# Shaping a minibinder for a DUF2283 protein

The target is a DUF2283 domain-containing protein from Bacillaceae.

Target sequence: MADINFEQITYDVEDEIGYIYLTEPEKFDYYTEQLPENEEIILDLGKEVPVVGVELGGDSAKKIATLSDEQKRFVKKTDDYGHNYFSFRLEDKPVKQSISYERIIEVKFLFADDECEDFIGIEVYSNDPNYTFLGCERDEGGKSKGIFRKIKERFGK

Starting binder sequence: QRRVWFNRNADHQARLLDRYAGAMPDDLRDELLRLAAEAEDDPAAREKFHFKLRRFVREYLAAQ

Modelled complex:
């Protein structure tokens, strides 16, 4: 409780943007793609790890606002075949559809409906150390102080 | 191919802003500057800066 935790799952009420960090926020370059089945879901796709993070919009993002701090985390689980995975749930509804893509096969997107309109969670089947599933504190090293001040100077009055 | 690469670190954010600032509406640029003033000490302001900037860049490029 007293520890400063890395906020792995965030929601911005004003802009209605949710975010699920799978990696350290500033560590990896990425590009973005919308999930074909659901426009509310934007994937941040990287080179060193397949998915750097996931942006949520619309109703999917708003579900984050209903979660307690205990719910805003990944939980390690084991499937029926003994494979460990990390699970985050927006809702405790039964899964009716799961989607994965060949390029990012270790990541499953979970939906409560066949049309993939009701996003309810994400599962990550990987032990890659670049994934941060333990609510790690943000790395204080290499803070970009002064750079944001430089941005202000360049474009401010 | 035509992909824009992003990174949340401040050096990349500064380069991205410099590249696209000329295309921005004044109210968006002013808001980004307010967030930048807060971003060194407020992780939420830093995150918001990043999302607003990348949203503009993605929308601008899609319209080209």
């Amino acid at each position: 409780m007293a520890d400063i935790n890395f906020e792995q799952i965030t929601y911005d009420v004003e802009d209605e943007i949710g975010y699920i960090y799978l990696t350290e926020p500033e560590k990896f370059d990425y590009y973005t793609e919308q999930l074909p089945e659901n426009e509310e879901i934007i994937l941040d796709l990287g080179k060193e790890v397949p998915v750097v993070g996931v942006e949520l919009g619309g109703d999917s993002a708003k579900k984050i606002a209903t979660l307690s701090d205990e719910q805003k985390r990944f939980v390690k689980k084991t499937d029926d075949y003994g494979h460990n995975y990390f699970s985050f749930r927006l809702e405790d509804k039964p899964v009716k559809q799961s989607i994965s893509y060949e390029r990012i096969i270790e990541v499953k997107f979970l939906f409560a409906d066949d049309e993939c309109e009701d996003f309810i969670g994400i599962e990550v089947y990987s032990n890659d150390p670049n994934y941060t599933f333990l609510g790690c504190e943000r790395d204080e090293g290499g803070k970009s102080k002064g750079i944001f001040r430089k941005i202000k100077e360049r474009f401010g009055k | 191919q035509r992909r824009v690469w992003f990174n949340r670190n401040a050096d990349h954010q500064a380069r991205l802003l410099d590249r696209y600032a000329g295309a921005m509406p004044d109210d968006l640029r002013d808001e980004l500057l307010r967030l930048a003033a807060e971003a060194e000490d407020d992780p939420a302001a830093r995150e918001k800066f990043h999302f607003k900037l990348r949203r503009f860049v993605r929308e601008y490029l899609a319209a080209q």

All structures and binding effects here are model predictions, so experiments might show something different.

## The N-terminal loop and the target's tyrosines

Trial 1 makes W5I+R54K in the starting binder, our first template. W5, in the N-terminal loop, lies against target D29, Y30, Y31 and K47. R54, in helix 3, hydrogen-bonds to target Y30 and forms salt bridges with D44 and E55. Predicted affinity increases, and this variant becomes the template. I5 touches only target D29, while K54 keeps the salt bridges and rests against Y30. The broad tryptophan contact seems dispensable, though neither mutation can be credited alone.

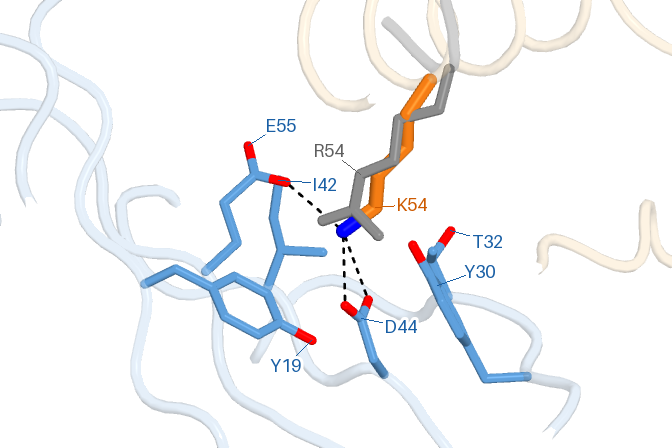
R54K near target Y30, D44 and E55, with the old side chain gray, the new one orange and target residues blue. Here and below, any dashes link polar atoms that lie close in one sampled model; a bond that most other predictions lack is treated as absent in the text.

Trial 2 is R8P+F51L. Loop residue R8 touches target Y19, Y21, P25 and E26 and hydrogen-bonds to Y21, while F51 in helix 3 covers target I17 and Y19. Predicted affinity is about the same, and the template stays. P8 retains only target E26, which binder N7 now also contacts, and L51 keeps the phenylalanine's partners. Neither large side chain appears essential, although opposing effects could be cancelling.

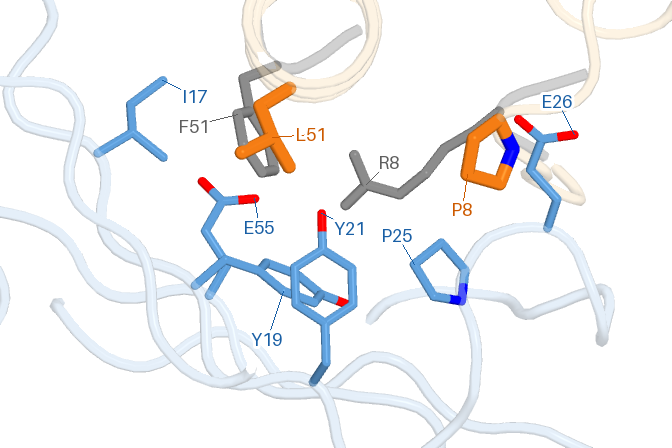
R8P+F51L with target I17, Y19, Y21 and E26.

Trial 3, F6I+R8K, changes the same arginine along with F6, which shares a backbone hydrogen bond with target Y30 and lies against Y30 and T32. The result is a large predicted loss. K8 still reaches target Y21 and E26, and I6 keeps the backbone bond, but both I6 and binder R58 lose target T32. A shorter, branched side chain may fill this space less well than a ring.

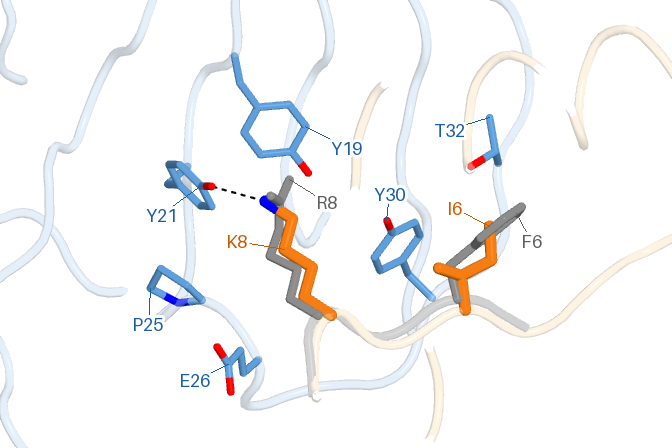
F6I+R8K with target Y21, E26, Y30 and T32.

Trial 4 makes R8A+A10P+V57I. Only R8 has steady contacts, around target Y21 and E26; A10 in helix 1 and V57 in helix 3 have none. The variant is predicted to bind more tightly and becomes the template. A8 touches target E26, P10 grazes it, and binder R46 gains a salt bridge to it. Removing one arginine may make room for the other, and proline may steady the start of helix 1.

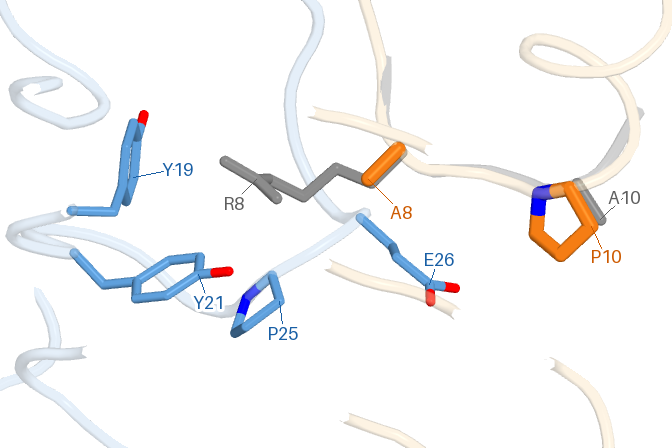
R8A+A10P with target Y19, Y21, P25 and E26.

Trial 5, R2E+E40D, alters a loop residue and a helix 2 residue, neither in lasting contact with the target. Predicted affinity hardly moves, so the template is kept. E2 and D40 find no partners either, which probably explains why even a charge reversal is tolerated.

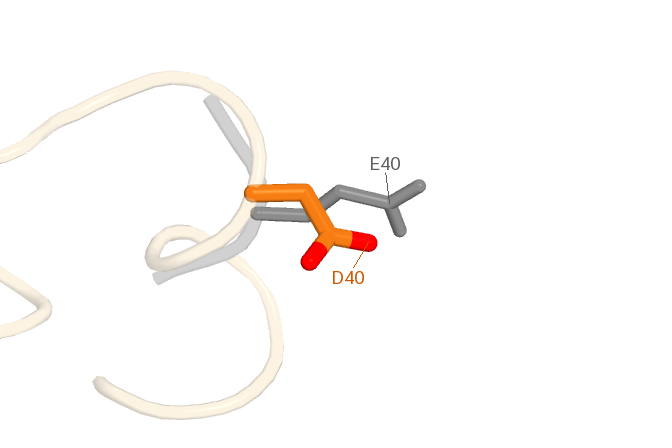
E40D, with no target residue near enough to draw.

## Helix 3 and the target's strands

Trial 6 is P10N+K52V+R55V. P10 skims target E26, K52 forms a salt bridge with target D15, and R55 hydrogen-bonds to that aspartate's backbone while leaning on target I17. Predicted affinity decreases sharply. The variant cannot be placed reliably on the target, so its contacts are unknown. Valine has neither the charge nor the reach of the basic residues, which suggests a lost hold around target D15.

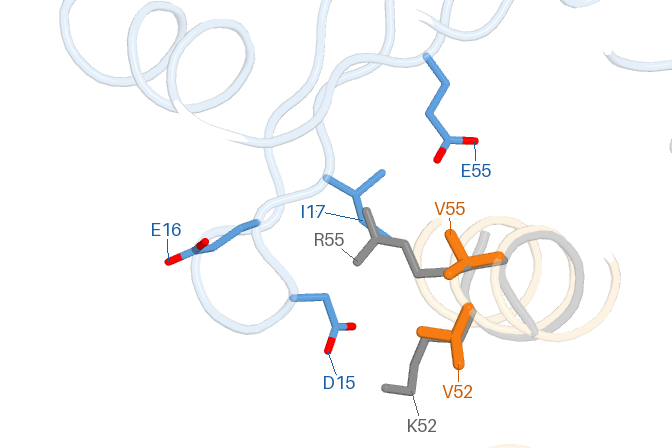
K52V+R55V laid onto the template's pose, near target D15, E16 and I17.

Trial 7 combines R3L+R46Q+E47Y+R58D. Loop residue R3 touches target Y31. In helix 3, R46 pairs with target E26, E47 hydrogen-bonds to target T10 and Y21, and R58 lies across target T32 and I42. A large predicted loss follows, with no trustworthy binding geometry. Removing three arginines and adding an aspartate probably suits this acidic surface poorly, and tyrosine may crowd the site that E47 fills.

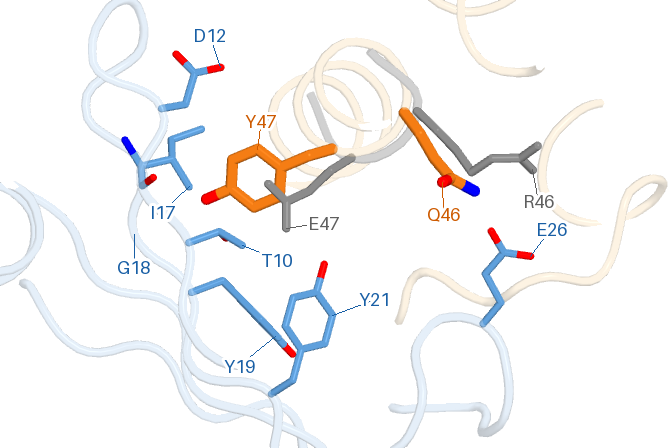
R46Q+E47Y overlaid on the template's pose, with target T10, Y21 and E26.

In trial 8, A8V+K54Q, the old alanine touches target E26 and the old lysine contacts target Y30, D44 and E55. This variant is predicted to bind far more weakly, and its position on the target is uncertain. Glutamine is polar but neutral, so it cannot replace the lysine's salt bridges. That is a plausible cause, though valine's branching could also disturb the loop.

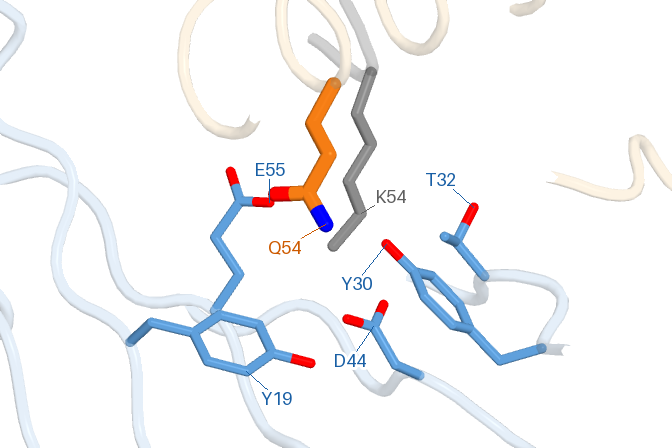
K54Q laid onto the template's pose, beside target Y30, D44 and E55.

Trial 9 makes A8P+D26G+E47D+F51L. A8 meets target E26, E47 bonds to target T10 and Y21, and F51 covers target I17 and Y19; D26 in helix 2 has no steady partner. Predicted affinity decreases greatly. P8 spreads along target E26, K27 and F28, and L51 keeps the existing contacts, but D47 retains only the hydrogen bond to target Y21. Aspartate may be too short to reach T10 as well, and glycine may loosen helix 2.

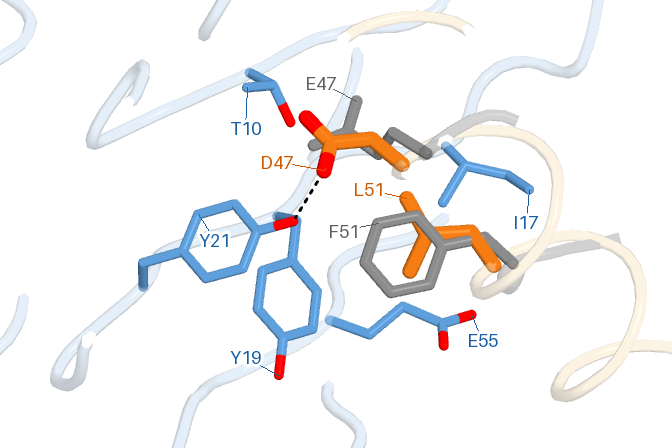
E47D+F51L with target T10, I17, Y19 and Y21.

Trial 10, E47M+R55K, replaces the glutamate at target T10 and Y21 and the arginine at target D15 and I17. The variant is predicted to bind more weakly. M47 touches target Y21 without hydrogen bonding, K55 loses the backbone bond and only brushes target I17, and binder F51 also slips off I17. Similar length or charge seems a poor substitute for the original hydrogen bonds.

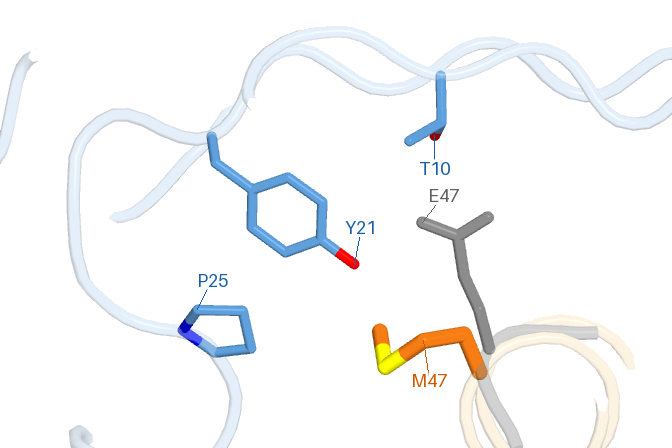
E47M with target T10, Y21 and P25.

Trial 11 is A8K+F51I+R58L. A8 sits by target E26, F51 on target I17 and Y19, and R58 on target T32 and I42. The predicted loss is large. K8 gains a hydrogen bond to target Y21, but I51 loses target Y19 and L58 loses target I42. Binder F6 and K54 also give up contact with target T32 and Y30, respectively, suggesting a general loosening that a new bond cannot offset.

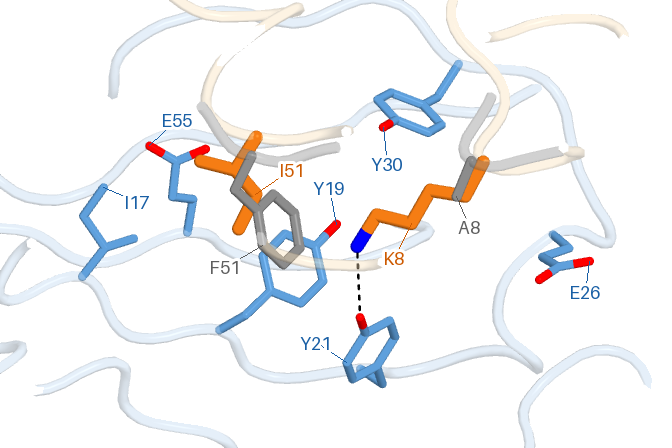
A8K+F51I with target I17, Y19, Y21 and E26.

## Around target Y30 and the acidic loops

Trial 12, R3F+F6L, changes the loop where R3 touches target Y31 and F6 holds target Y30 and T32. Predicted affinity decreases steeply. F3 makes only glancing contact with target Y31 and T32, while L6 loses all steady contact, including the backbone hydrogen bond. These side chains probably help align the loop with the target's backbone.

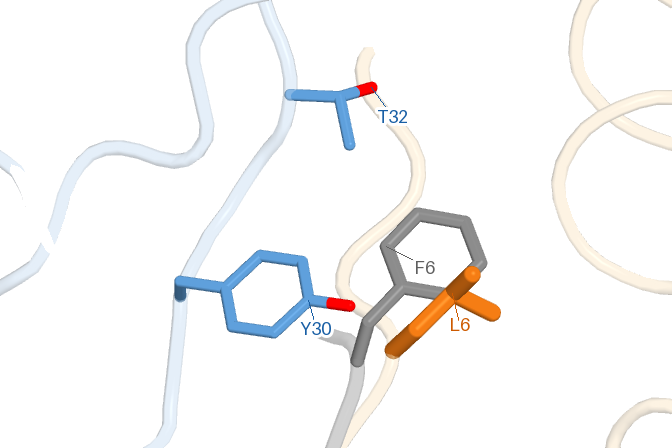
F6L with target Y30 and T32.

Trial 13 combines A8K+R46Y+K48N+R58L. A8 and R46 contact target E26, K48 in helix 3 forms salt bridges with target D12, E14 and D15, and R58 touches target T32 and I42. There is a large predicted loss, and no dependable model of the complex emerges. Neutral residues at 46 and 48 cannot form salt bridges, a likely cost, although four simultaneous mutations leave the cause open.

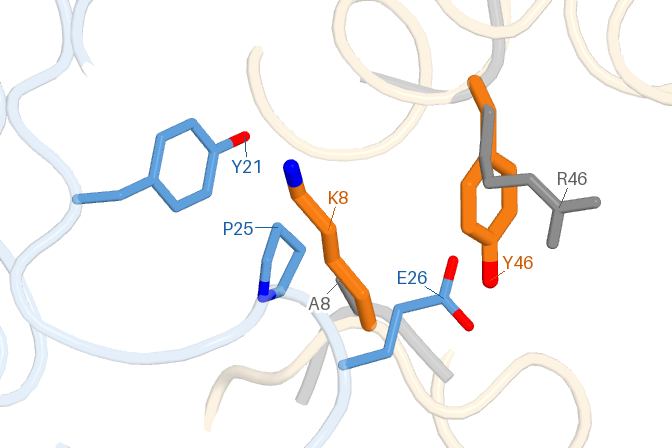
A8K+R46Y overlaid on the template's pose, near target Y21, P25 and E26.

Trial 14 makes I5H+H50D+K54T. I5 touches target D29, H50 in helix 3 hydrogen-bonds to target Y30, and K54 lies against that tyrosine while pairing with target D44 and E55. The variant is predicted to bind much more weakly, and its placement is unresolved. Removing a positive charge and adding a negative one near these acids could turn attraction into repulsion.

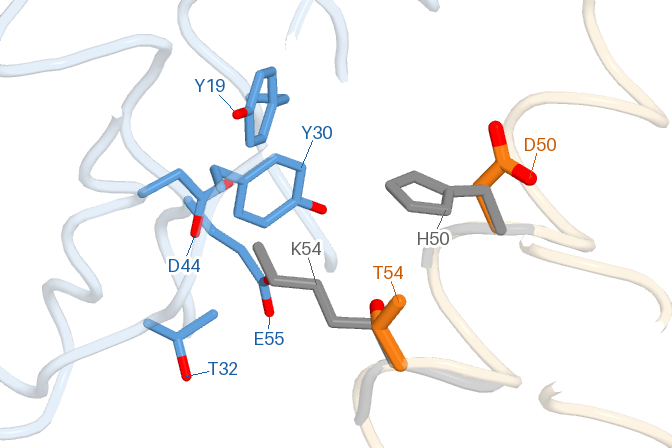
H50D+K54T laid onto the template's pose, with target Y30, D44 and E55.

Trial 15 is F6L+A8T+K48R. F6 holds target Y30 and T32, A8 touches target E26, and K48 pairs with target D12, E14 and D15. Predicted affinity decreases. L6 keeps the backbone bond this time but misses target T32, and R48 misses target D15. T8 hydrogen-bonds to the backbone of target E26, while binder R46 loses its salt bridge there. Several modest misfits may be adding up.

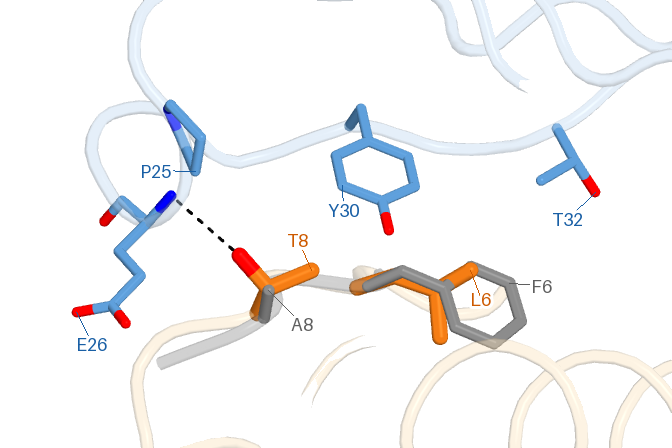
F6L+A8T with target P25, E26, Y30 and T32.

## The patch at target I17 and the interface margins

Trial 16 makes L32F+L33R+F51L+L61V. F51 covers target I17 and Y19, whereas L32 and L33 in helix 2 and L61 in helix 3 have no steady target contact. The outcome is a predicted gain, and all four mutations enter the template. L51 keeps the same hydrophobic partners, the other new residues stay off the target, and binder R58 gains a hydrogen bond to target T32. The contacts explain little. Since F51L also appears in trials 2 and 9 without a gain, changes within the binder may contribute.

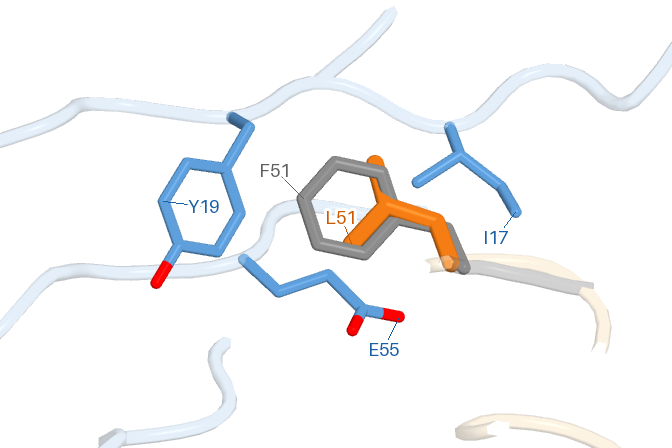
F51L near target I17, Y19 and E55, with the old binder laid onto the new pose.

In trial 17, R3I+F49L, the old arginine touches target Y31 and F49 in helix 3 has no steady partner. Predicted affinity is essentially unchanged, and the template stays. I3 still meets target Y31 and L49 remains off the interface, although binder R58 loses its hydrogen bond. Position 3 apparently can do without a charge.

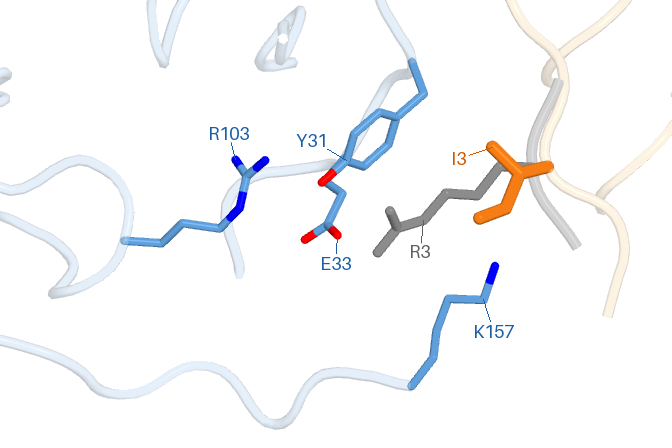
R3I with target Y31, E33 and R103.

Trial 18, K48R+K52I, changes the lysine pairing with target D12, E14 and D15 and its neighbor one helical turn away, which also pairs with D15. Predicted affinity decreases sharply, leaving the complex too uncertain to read contacts from. Arginine preserves its position's charge and isoleucine does not. Together with trial 6, this points to a need for K52, though it is never changed alone.

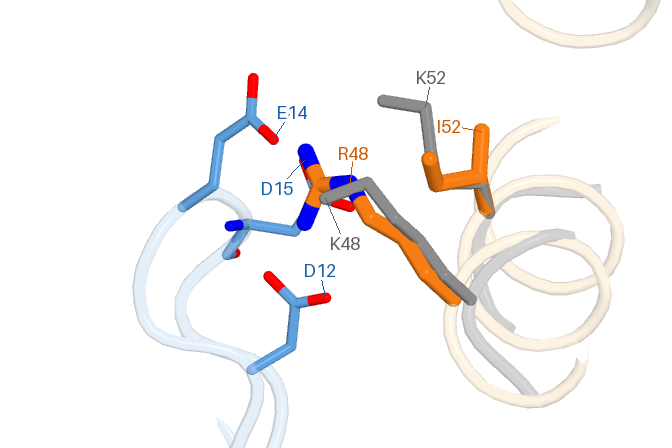
K48R+K52I overlaid on the template's pose, with target D12, E14 and D15.

Trial 19 is A8L+D11P+Q13M. A8 touches target E26, while D11 and Q13 in helix 1 have no lasting target contacts. The variant is predicted to bind far more weakly. L8 reaches target P25 and E26, and P11 and M13 remain unengaged. Binder R58 leaves target T32 and pairs with target E55. Added bulk may shift the binder, or a second consecutive proline may distort helix 1.

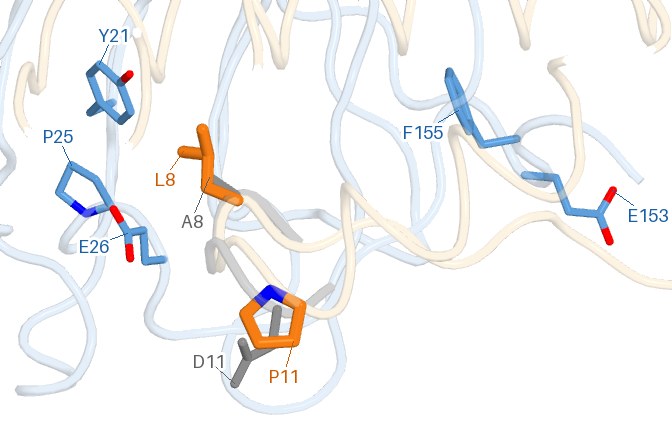
A8L+D11P with target Y21, P25 and E26.

## The interface as a whole

The best design is the template from trial 16. It carries W5I+R8A+A10P+L32F+L33R+F51L+R54K+V57I+L61V and is predicted to bind far more tightly than the starting binder.

Final sequence: QRRVIFNANPDHQARLLDRYAGAMPDDLRDEFRRLAAEAEDDPAAREKFHLKLKRFIREYVAAQ

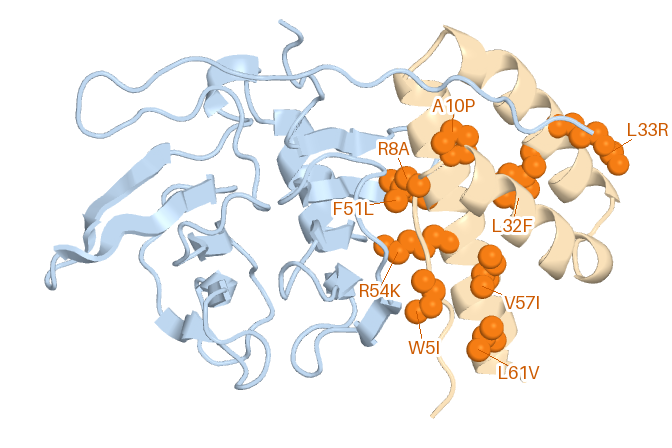
The final complex, with the target pale blue, the binder pale orange and side chains that differ from the start as orange spheres.

Every trial combines mutations, so preferences at single positions are inferences. The predictions favor a helix 3 that meets the target's acids with long, basic side chains: K48 and K52 at the cluster of target D12, E14 and D15, K54 at target D44 and E55, and R55 at the backbone of target D15. They also favor glutamate at 47 to span target T10 and Y21, histidine at 50 against target Y30, leucine or phenylalanine at 51 over target I17 and Y19, and arginine at 58 across target T32 and I42.

In the binder's loop, they favor phenylalanine at 6, with its backbone bonded to target Y30, and a small alanine at 8 beside target E26. Positions 3 and 5 both accept isoleucine. The changes to avoid, by these predictions, are neutralizing helix 3's basic residues, adding acids at 50 or 58, shortening E47 or removing its carboxylate, and exchanging the ring of F6 for an aliphatic side chain.